# Mutating a minibinder against a Pseudomonas cytoskeletal protein

The target is a polymer-forming cytoskeletal protein from Pseudomonas.

Target sequence: MKKLFAALLALLPLTSHADTTIVTGNSSVTINGKTYHGRNVSVSGNGNVVVDGVRQEGSLVGPITVVVNGDANSISTQSGDVRVQGGAKKVKTMSGDVHVAGNILGDVSTMSGDITAQVIKGGAHSETGDIGKGF

Starting binder sequence: DKEEMKEEFKKEYRKLYKEALDYIKKKFGENVKISKEEMKIIDKVINLKIFEIFKKKFGIKDYDEFIKLVLEFISN

Here is the predicted structure of the unmutated complex.
Amino acid sequence: MKKLFAALLALLPLTSHADTTIVTGNSSVTINGKTYHGRNVSVSGNGNVVVDGVRQEGSLVGPITVVVNGDANSISTQSGDVRVQGGAKKVKTMSGDVHVAGNILGDVSTMSGDITAQVIKGGAHSETGDIGKGF
Amino acid sequence: DKEEMKEEFKKEYRKLYKEALDYIKKKFGENVKISKEEMKIIDKVINLKIFEIFKKKFGIKDYDEFIKLVLEFISN
Repeated sequence: MKKLFAALLALLPLTSHADTTIVTGNSSVTINGKTYHGRNVSVSGNGNVVVDGVRQEGSLVGPITVVVNGDANSISTQSGDVRVQGGAKKVKTMSGDVHVAGNILGDVSTMSGDITAQVIKGGAHSETGDIGKGF
Repeated sequence: DKEEMKEEFKKEYRKLYKEALDYIKKKFGENVKISKEEMKIIDKVINLKIFEIFKKKFGIKDYDEFIKLVLEFISN
């Protein structure tokens, strides 16, 4: 386990890109402990947080953890983990895990990340990740 | 065009993912378990390799632009 993890880390460049996560909806969004208020909250590859088109102070580095403090409309994440306290409409992830406490009303798609919710009413598409009930 | 890029991404992702698993099993054993954090690293390495292909083949030179395209591709 540790040897595999170390070997994988050696494959990453020293100047790695930050994880991209995009959340839309009317609920506030907490990213790495800081709460943002807006309809479109994103973290770009250079670690900048943008709220409704307005770049926020500071720059994030390292793993991204996102909490949506209520319902979300859409969630797209590269490798950051996202937890939604309410429901969601649409969820996409590459390798980040997305846990939705309520229902997902539309489609979910993943490459290798896991998506969990109470009920997924839309289509579910996965290359290698698990999609299902995870409460 | 976006459909060609989507098909190229999916093809290269599947190829590189299989190659990574085969390499890991060869080096660490057939029954090795890959954690969620290890899978995130594997996916990031795969994306960096595909980004190099996209730079050469499609002229996509901005990594943020590349990742936004990838996120679009995984919805369909």

All structures and outcomes here come from computing and comparing predicted complexes, not from measurement.

## Trial 1: E38L, V45A, I67L

Q: Binder E38 rests against target L4, F5 and L8, V45 against L11, and I67 against T20 and Q78. Is E38L/V45A/I67L harmful or helpful?

A: Very harmful, the prediction suggests. No reliable complex emerges, so contacts cannot single out a culprit. The starting design remains the running best.

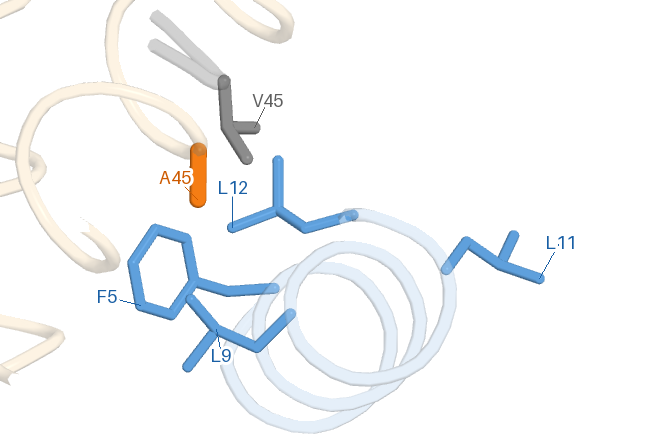
V45A near target F5, L9, L11 and L12, with the old side chain gray, the new one orange and target residues blue. Throughout, dashed lines are the polar contacts of just the one model drawn; some don't hold up in repeat predictions, and the text doesn't count them.

## Trial 2: I42F, D43K, I67N

Q: Binder I42 touches target L8, D43 meets S95 and hydrogen-bonds to S112, and I67 contacts T20 and Q78. What's the binding verdict on I42F/D43K/I67N?

A: Unfavorable: much weaker predicted binding. The binder's placement is uncertain, and added bulk, reversed charge or lost hydrophobic contact could each contribute.

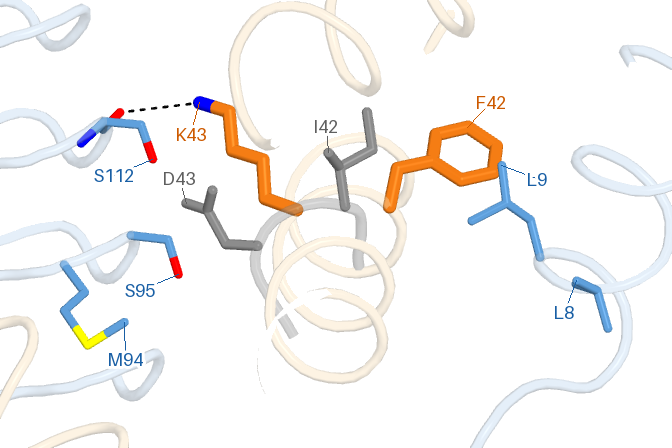
D43K and I42F with target L8, S95 and S112.

## Trial 3: K40R, L48A, D64E

Q: Binder K40 forms a salt bridge with target D81, L48 touches P13, and D64 hydrogen-bonds to the G45 backbone. Does K40R/L48A/D64E gain or lose affinity?

A: It loses predicted affinity and has no dependable bound position. Keeping the same charges is apparently not enough.

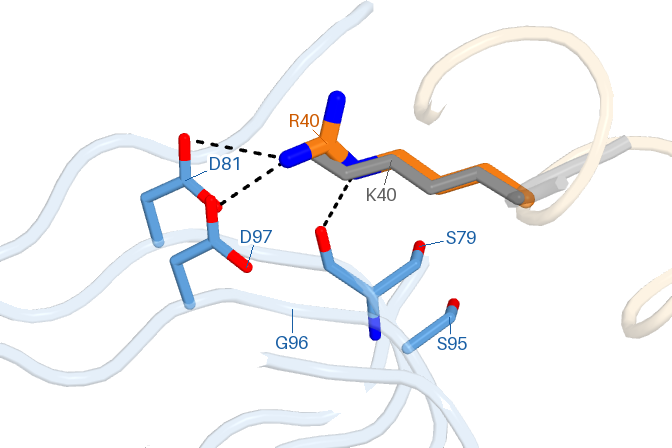
K40R with target S79, D81 and S95.

## Trial 4: K40N

Q: Besides pairing with target D81, binder K40 lies against S79 and S95 and hydrogen-bonds to the S79 backbone. Is K40N harmful or helpful?

A: Harmful, as modelled. Its contacts are unresolved, but short, neutral asparagine probably cannot replace lysine's reach and charge.

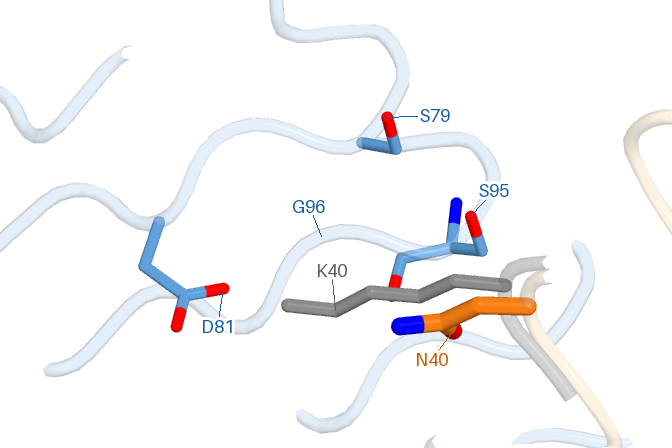
K40N with target S79, D81 and S95.

## Trial 5: E38K

Q: In the binder's second helix, E38 sits against target L4, F5 and L8. What's the verdict on E38K?

A: Unfavorable: weaker computed binding. K38 makes no lasting contact, and binder F28 leaves target K3 and L4. Repulsion from the target's N-terminal lysines may be responsible.

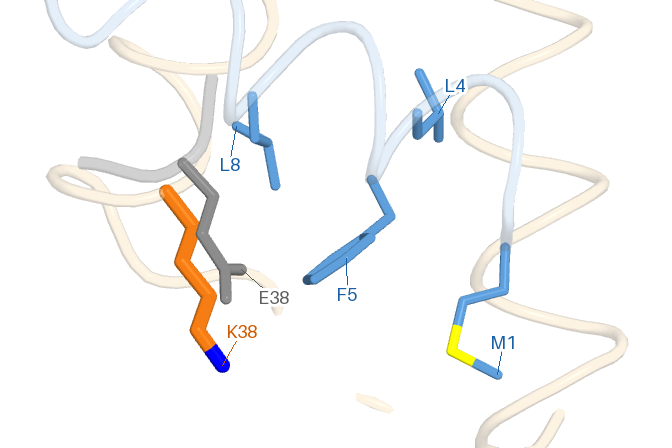
E38K with target L4, F5 and L8.

## Trial 6: Y13W

Q: In the binder's first helix, Y13 leans on target M111. Does Y13W gain or lose affinity compared with the running best?

A: It gains a great deal of predicted affinity and becomes the running best. W13 keeps target M111 and reaches E127 and T128, probably because its larger ring covers more surface. Binder D43 loses its hydrogen bond to target S112, which therefore seems dispensable.

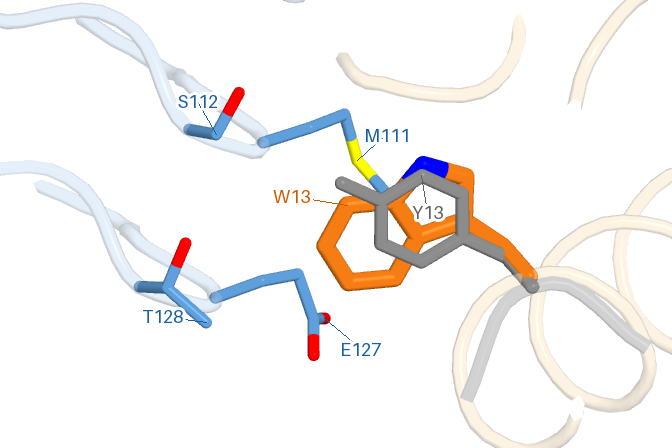
Y13W with target M111, E127 and T128.

## Trial 7: F9Y, L48W, L71Q

Q: Binder F9 touches target M111, L48 touches P13, and L71 meets S76 and M94. Is F9Y/L48W/L71Q harmful or helpful?

A: Very harmful, by prediction, with no trustworthy complex. Polar glutamine may suit target M94 poorly, though its effect is not isolated.

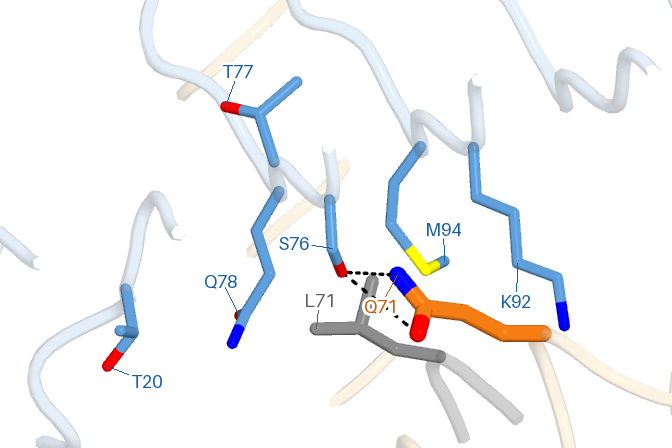
L71Q with target S76, K92 and M94.

## Trial 8: W13E, N47R, D64Y

Q: Binder W13 spans target M111, E127 and T128, N47 touches M94, and D64 hydrogen-bonds to G45. What's the verdict on W13E/N47R/D64Y?

A: Unfavorable: far weaker expected binding, with uncertain placement. W13E is a plausible cause, since it removes the helpful ring and puts negative charge near target E127.

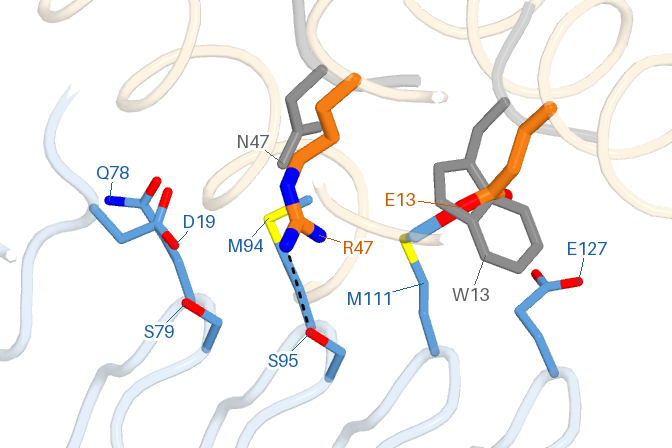
W13E and N47R with target M94, M111 and E127.

## Trial 9: R14W, F28K, Y63F

Q: Binder R14 forms a salt bridge with target E127, F28 contacts K3 and L4, and Y63 contacts H17. Does R14W/F28K/Y63F gain or lose affinity?

A: It loses modelled affinity. W14 hydrogen-bonds to target E127 and touches T128, F63 keeps H17, and K28 disengages. The lost charge pair or the lost packing at position 28 may explain the drop.

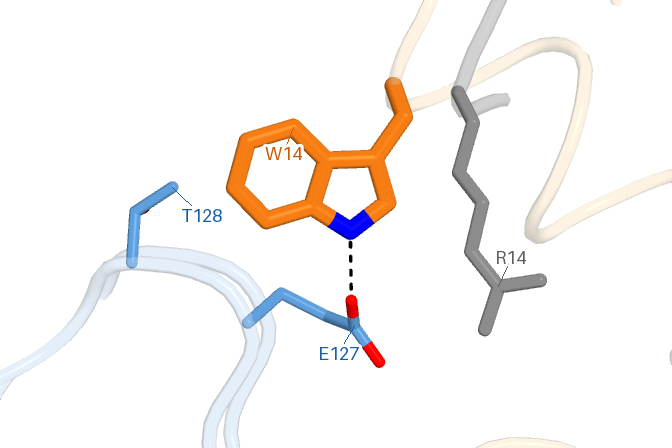
R14W with target E127 and T128.

## Trial 10: E38W, K40H, N47V

Q: Binder E38 now pairs with target K2 while touching L4, F5 and L8. Binder K40 pairs with target D81, and N47 touches M94. Is E38W/K40H/N47V harmful or helpful?

A: Very harmful, as computed. W38 meets target F5 and L9, and V47 keeps M94, but H40 only grazes lysine's former partners. As with K40N, losing lysine probably contributes.

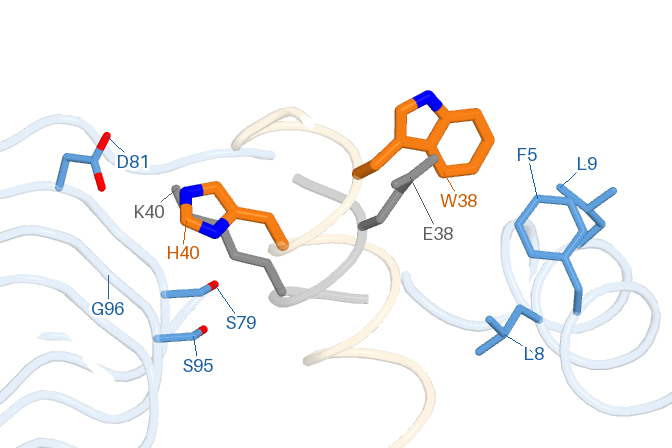
E38W and K40H with target F5, L9, S79 and D81.

## Trial 11: I24V, K36L, E38S

Q: Binder I24 touches target L4, K36 forms salt bridges with D97 and D114, and E38 contacts K2, L4, F5 and L8. What's the verdict on I24V/K36L/E38S?

A: Unfavorable: much weaker predicted binding. V24 and S38 fall out of regular contact, perhaps because they are shorter. L36 touches target D114 but cannot complement its charge.

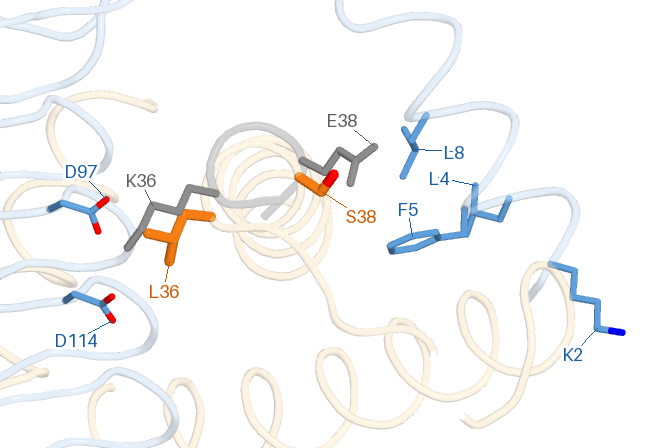
E38S and K36L with target K2, F5, D97 and D114.

## Trial 12: E38L, I41K, L71F

Q: Binder E38 engages target K2, L4, F5 and L8, I41 touches F5, L8, L9 and L12, and L71 meets S76, K92 and M94. Does E38L/I41K/L71F gain or lose affinity?

A: It gains predicted affinity, and all three mutations carry forward. L38 keeps target F5, K41 brushes L9 and L12, and F71 spreads across S76, T77, Q78, K92 and M94. That broad aromatic contact is a likely but untested explanation. E38L, also part of trial 1, is tolerated in this combination.

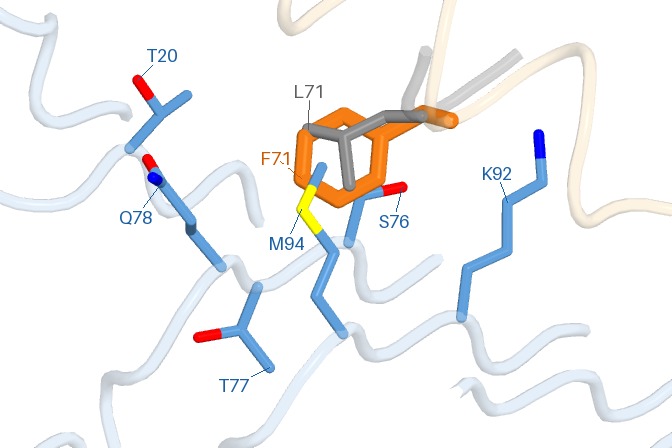
L71F with target S76, T77, Q78, K92 and M94.

## Trial 13: D43P

Q: Within the binder's second helix, D43 touches target S95. Is D43P harmful or helpful?

A: Very harmful, the prediction indicates. P43 still meets target S95, but binder M39 leaves S112 and binder K40 loses its hydrogen bond to S79. Proline lacks a backbone amide hydrogen and probably distorts the helix.

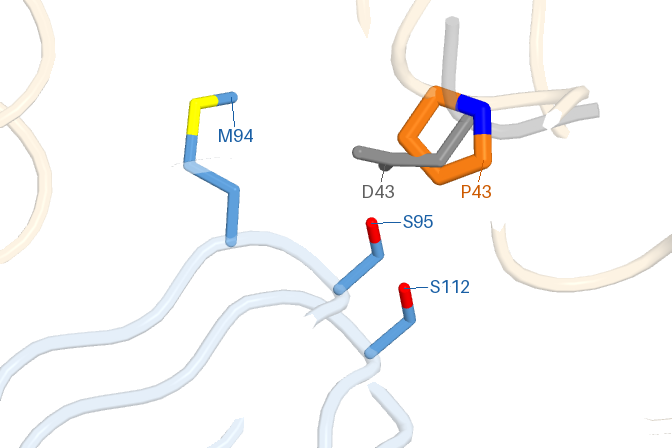
D43P with target M94, S95 and S112.

## Trial 14: E3K, Y17R, K27E

Q: Binder Y17 rests on target T128, while binder E3 and K27 have no regular partners there. What's the verdict on E3K/Y17R/K27E?

A: Unfavorable: weaker modelled binding. R17 only skims target S112 and T128, and the other mutated residues stay unengaged. Losing the ring may matter, although the charge reversals could too.

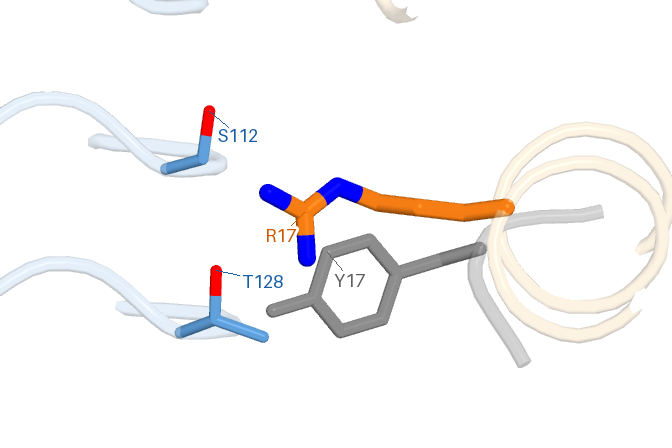
Y17R with target S112 and T128.

## Trial 15: I67W, V70F, F71Y

Q: Binder I67, V70 and F71 all gather around target M94. Does I67W/V70F/F71Y gain or lose affinity?

A: It loses heavily in computed affinity, and no reliable arrangement emerges. Enlarging these neighbors together may overcrowd the patch.

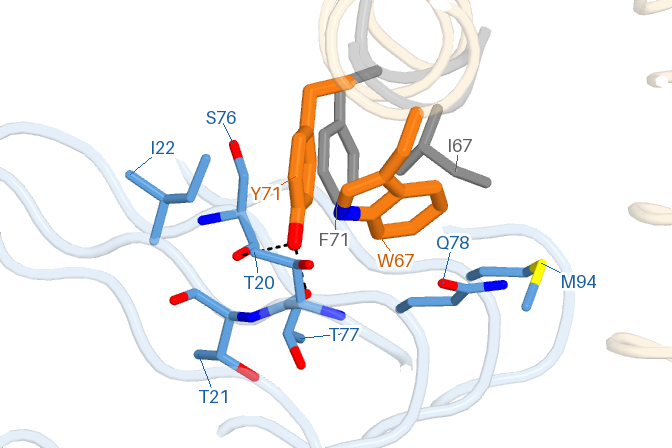
F71Y and I67W with target T20, S76, Q78 and M94.

## Trial 16: A20L, Y23E, I74M

Q: Binder A20 and Y23 lack persistent target contacts, while I74 touches target M111 and hydrogen-bonds through its backbone to S109. Is A20L/Y23E/I74M harmful or helpful?

A: Helpful, by prediction, making this the running best. L20 reaches target L4, F5 and L8, and E23 touches F5. M74 keeps isoleucine's partners and adds target K92, T93 and T110. Longer hydrophobic side chains at 20 and 74 may fill space better, though neither is tested alone.

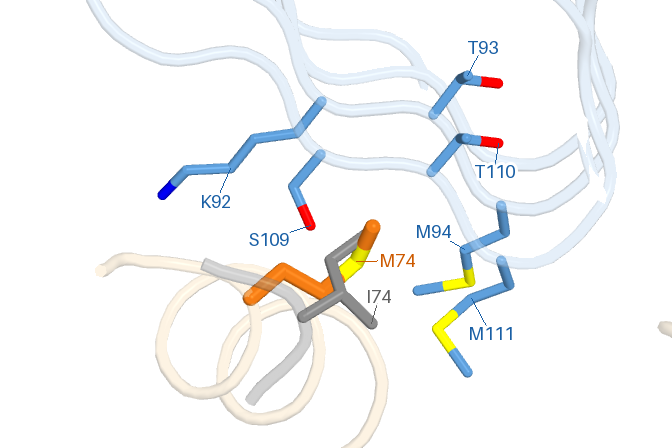
I74M with target K92, T93, S109, T110 and M111.

## Trial 17: E19R, K36M, D64Q

Q: Binder E19 grazes target L4, K36 pairs with D97 and D114, and D64 hydrogen-bonds to the G45 backbone. What's the verdict on E19R/K36M/D64Q?

A: Unfavorable: weaker expected binding. R19 still grazes target L4, Q64 hydrogen-bonds to T20 instead, and M36 touches D97. As in trial 11, losing lysine's salt bridges is a plausible cost.

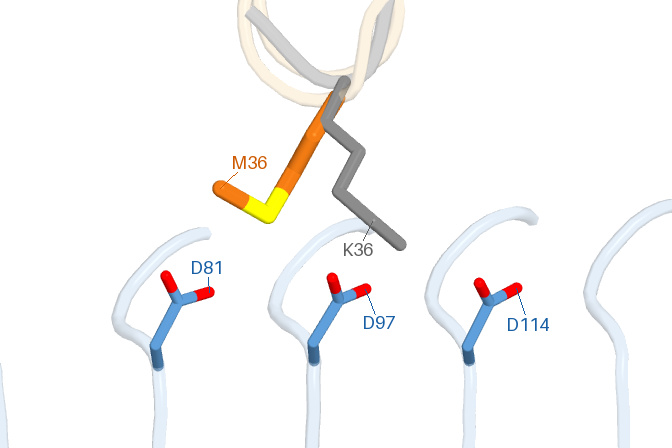
K36M with target D81, D97 and D114.

## What this target wants from a binder

The overall best comes from trial 16 and carries Y13W, A20L, Y23E, E38L, I41K, L71F and I74M. It is predicted to bind far better than the start, with a confidently modelled interface.

Final sequence: DKEEMKEEFKKEWRKLYKELLDEIKKKFGENVKISKELMKKIDKVINLKIFEIFKKKFGIKDYDEFIKLVFEFMSN

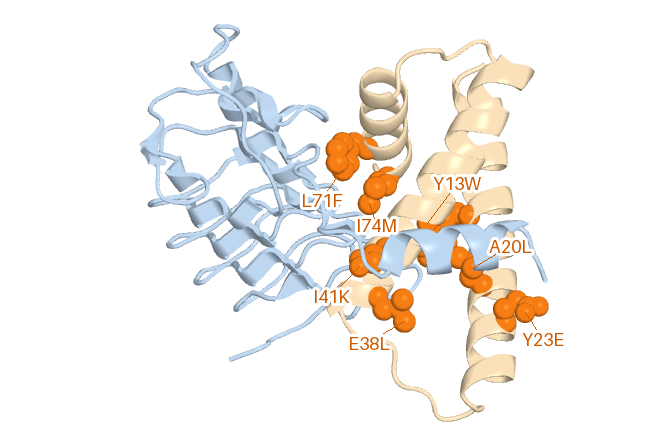
The final complex, with the target pale blue, the binder pale orange and mutated side chains as orange spheres.

The predictions favor tryptophan at binder position 13, against target M111, E127 and T128; this is the only gain traced to a single mutation. They also favor lysine at 40 for target D81 and, less directly, lysine at 36 for target D97 and D114.

Combined mutations support hydrophobic side chains elsewhere: leucine at 20 against the target's N-terminal helix, phenylalanine at 71 beside target M94, and methionine at 74 between target K92 and M111.

The predictions disfavor proline at binder position 43, lysine at 38 and asparagine at 40. Replacing binder D64 or I67, or enlarging 67, 70 and 71 together, also fares poorly, though no single mutation can be blamed in those trials.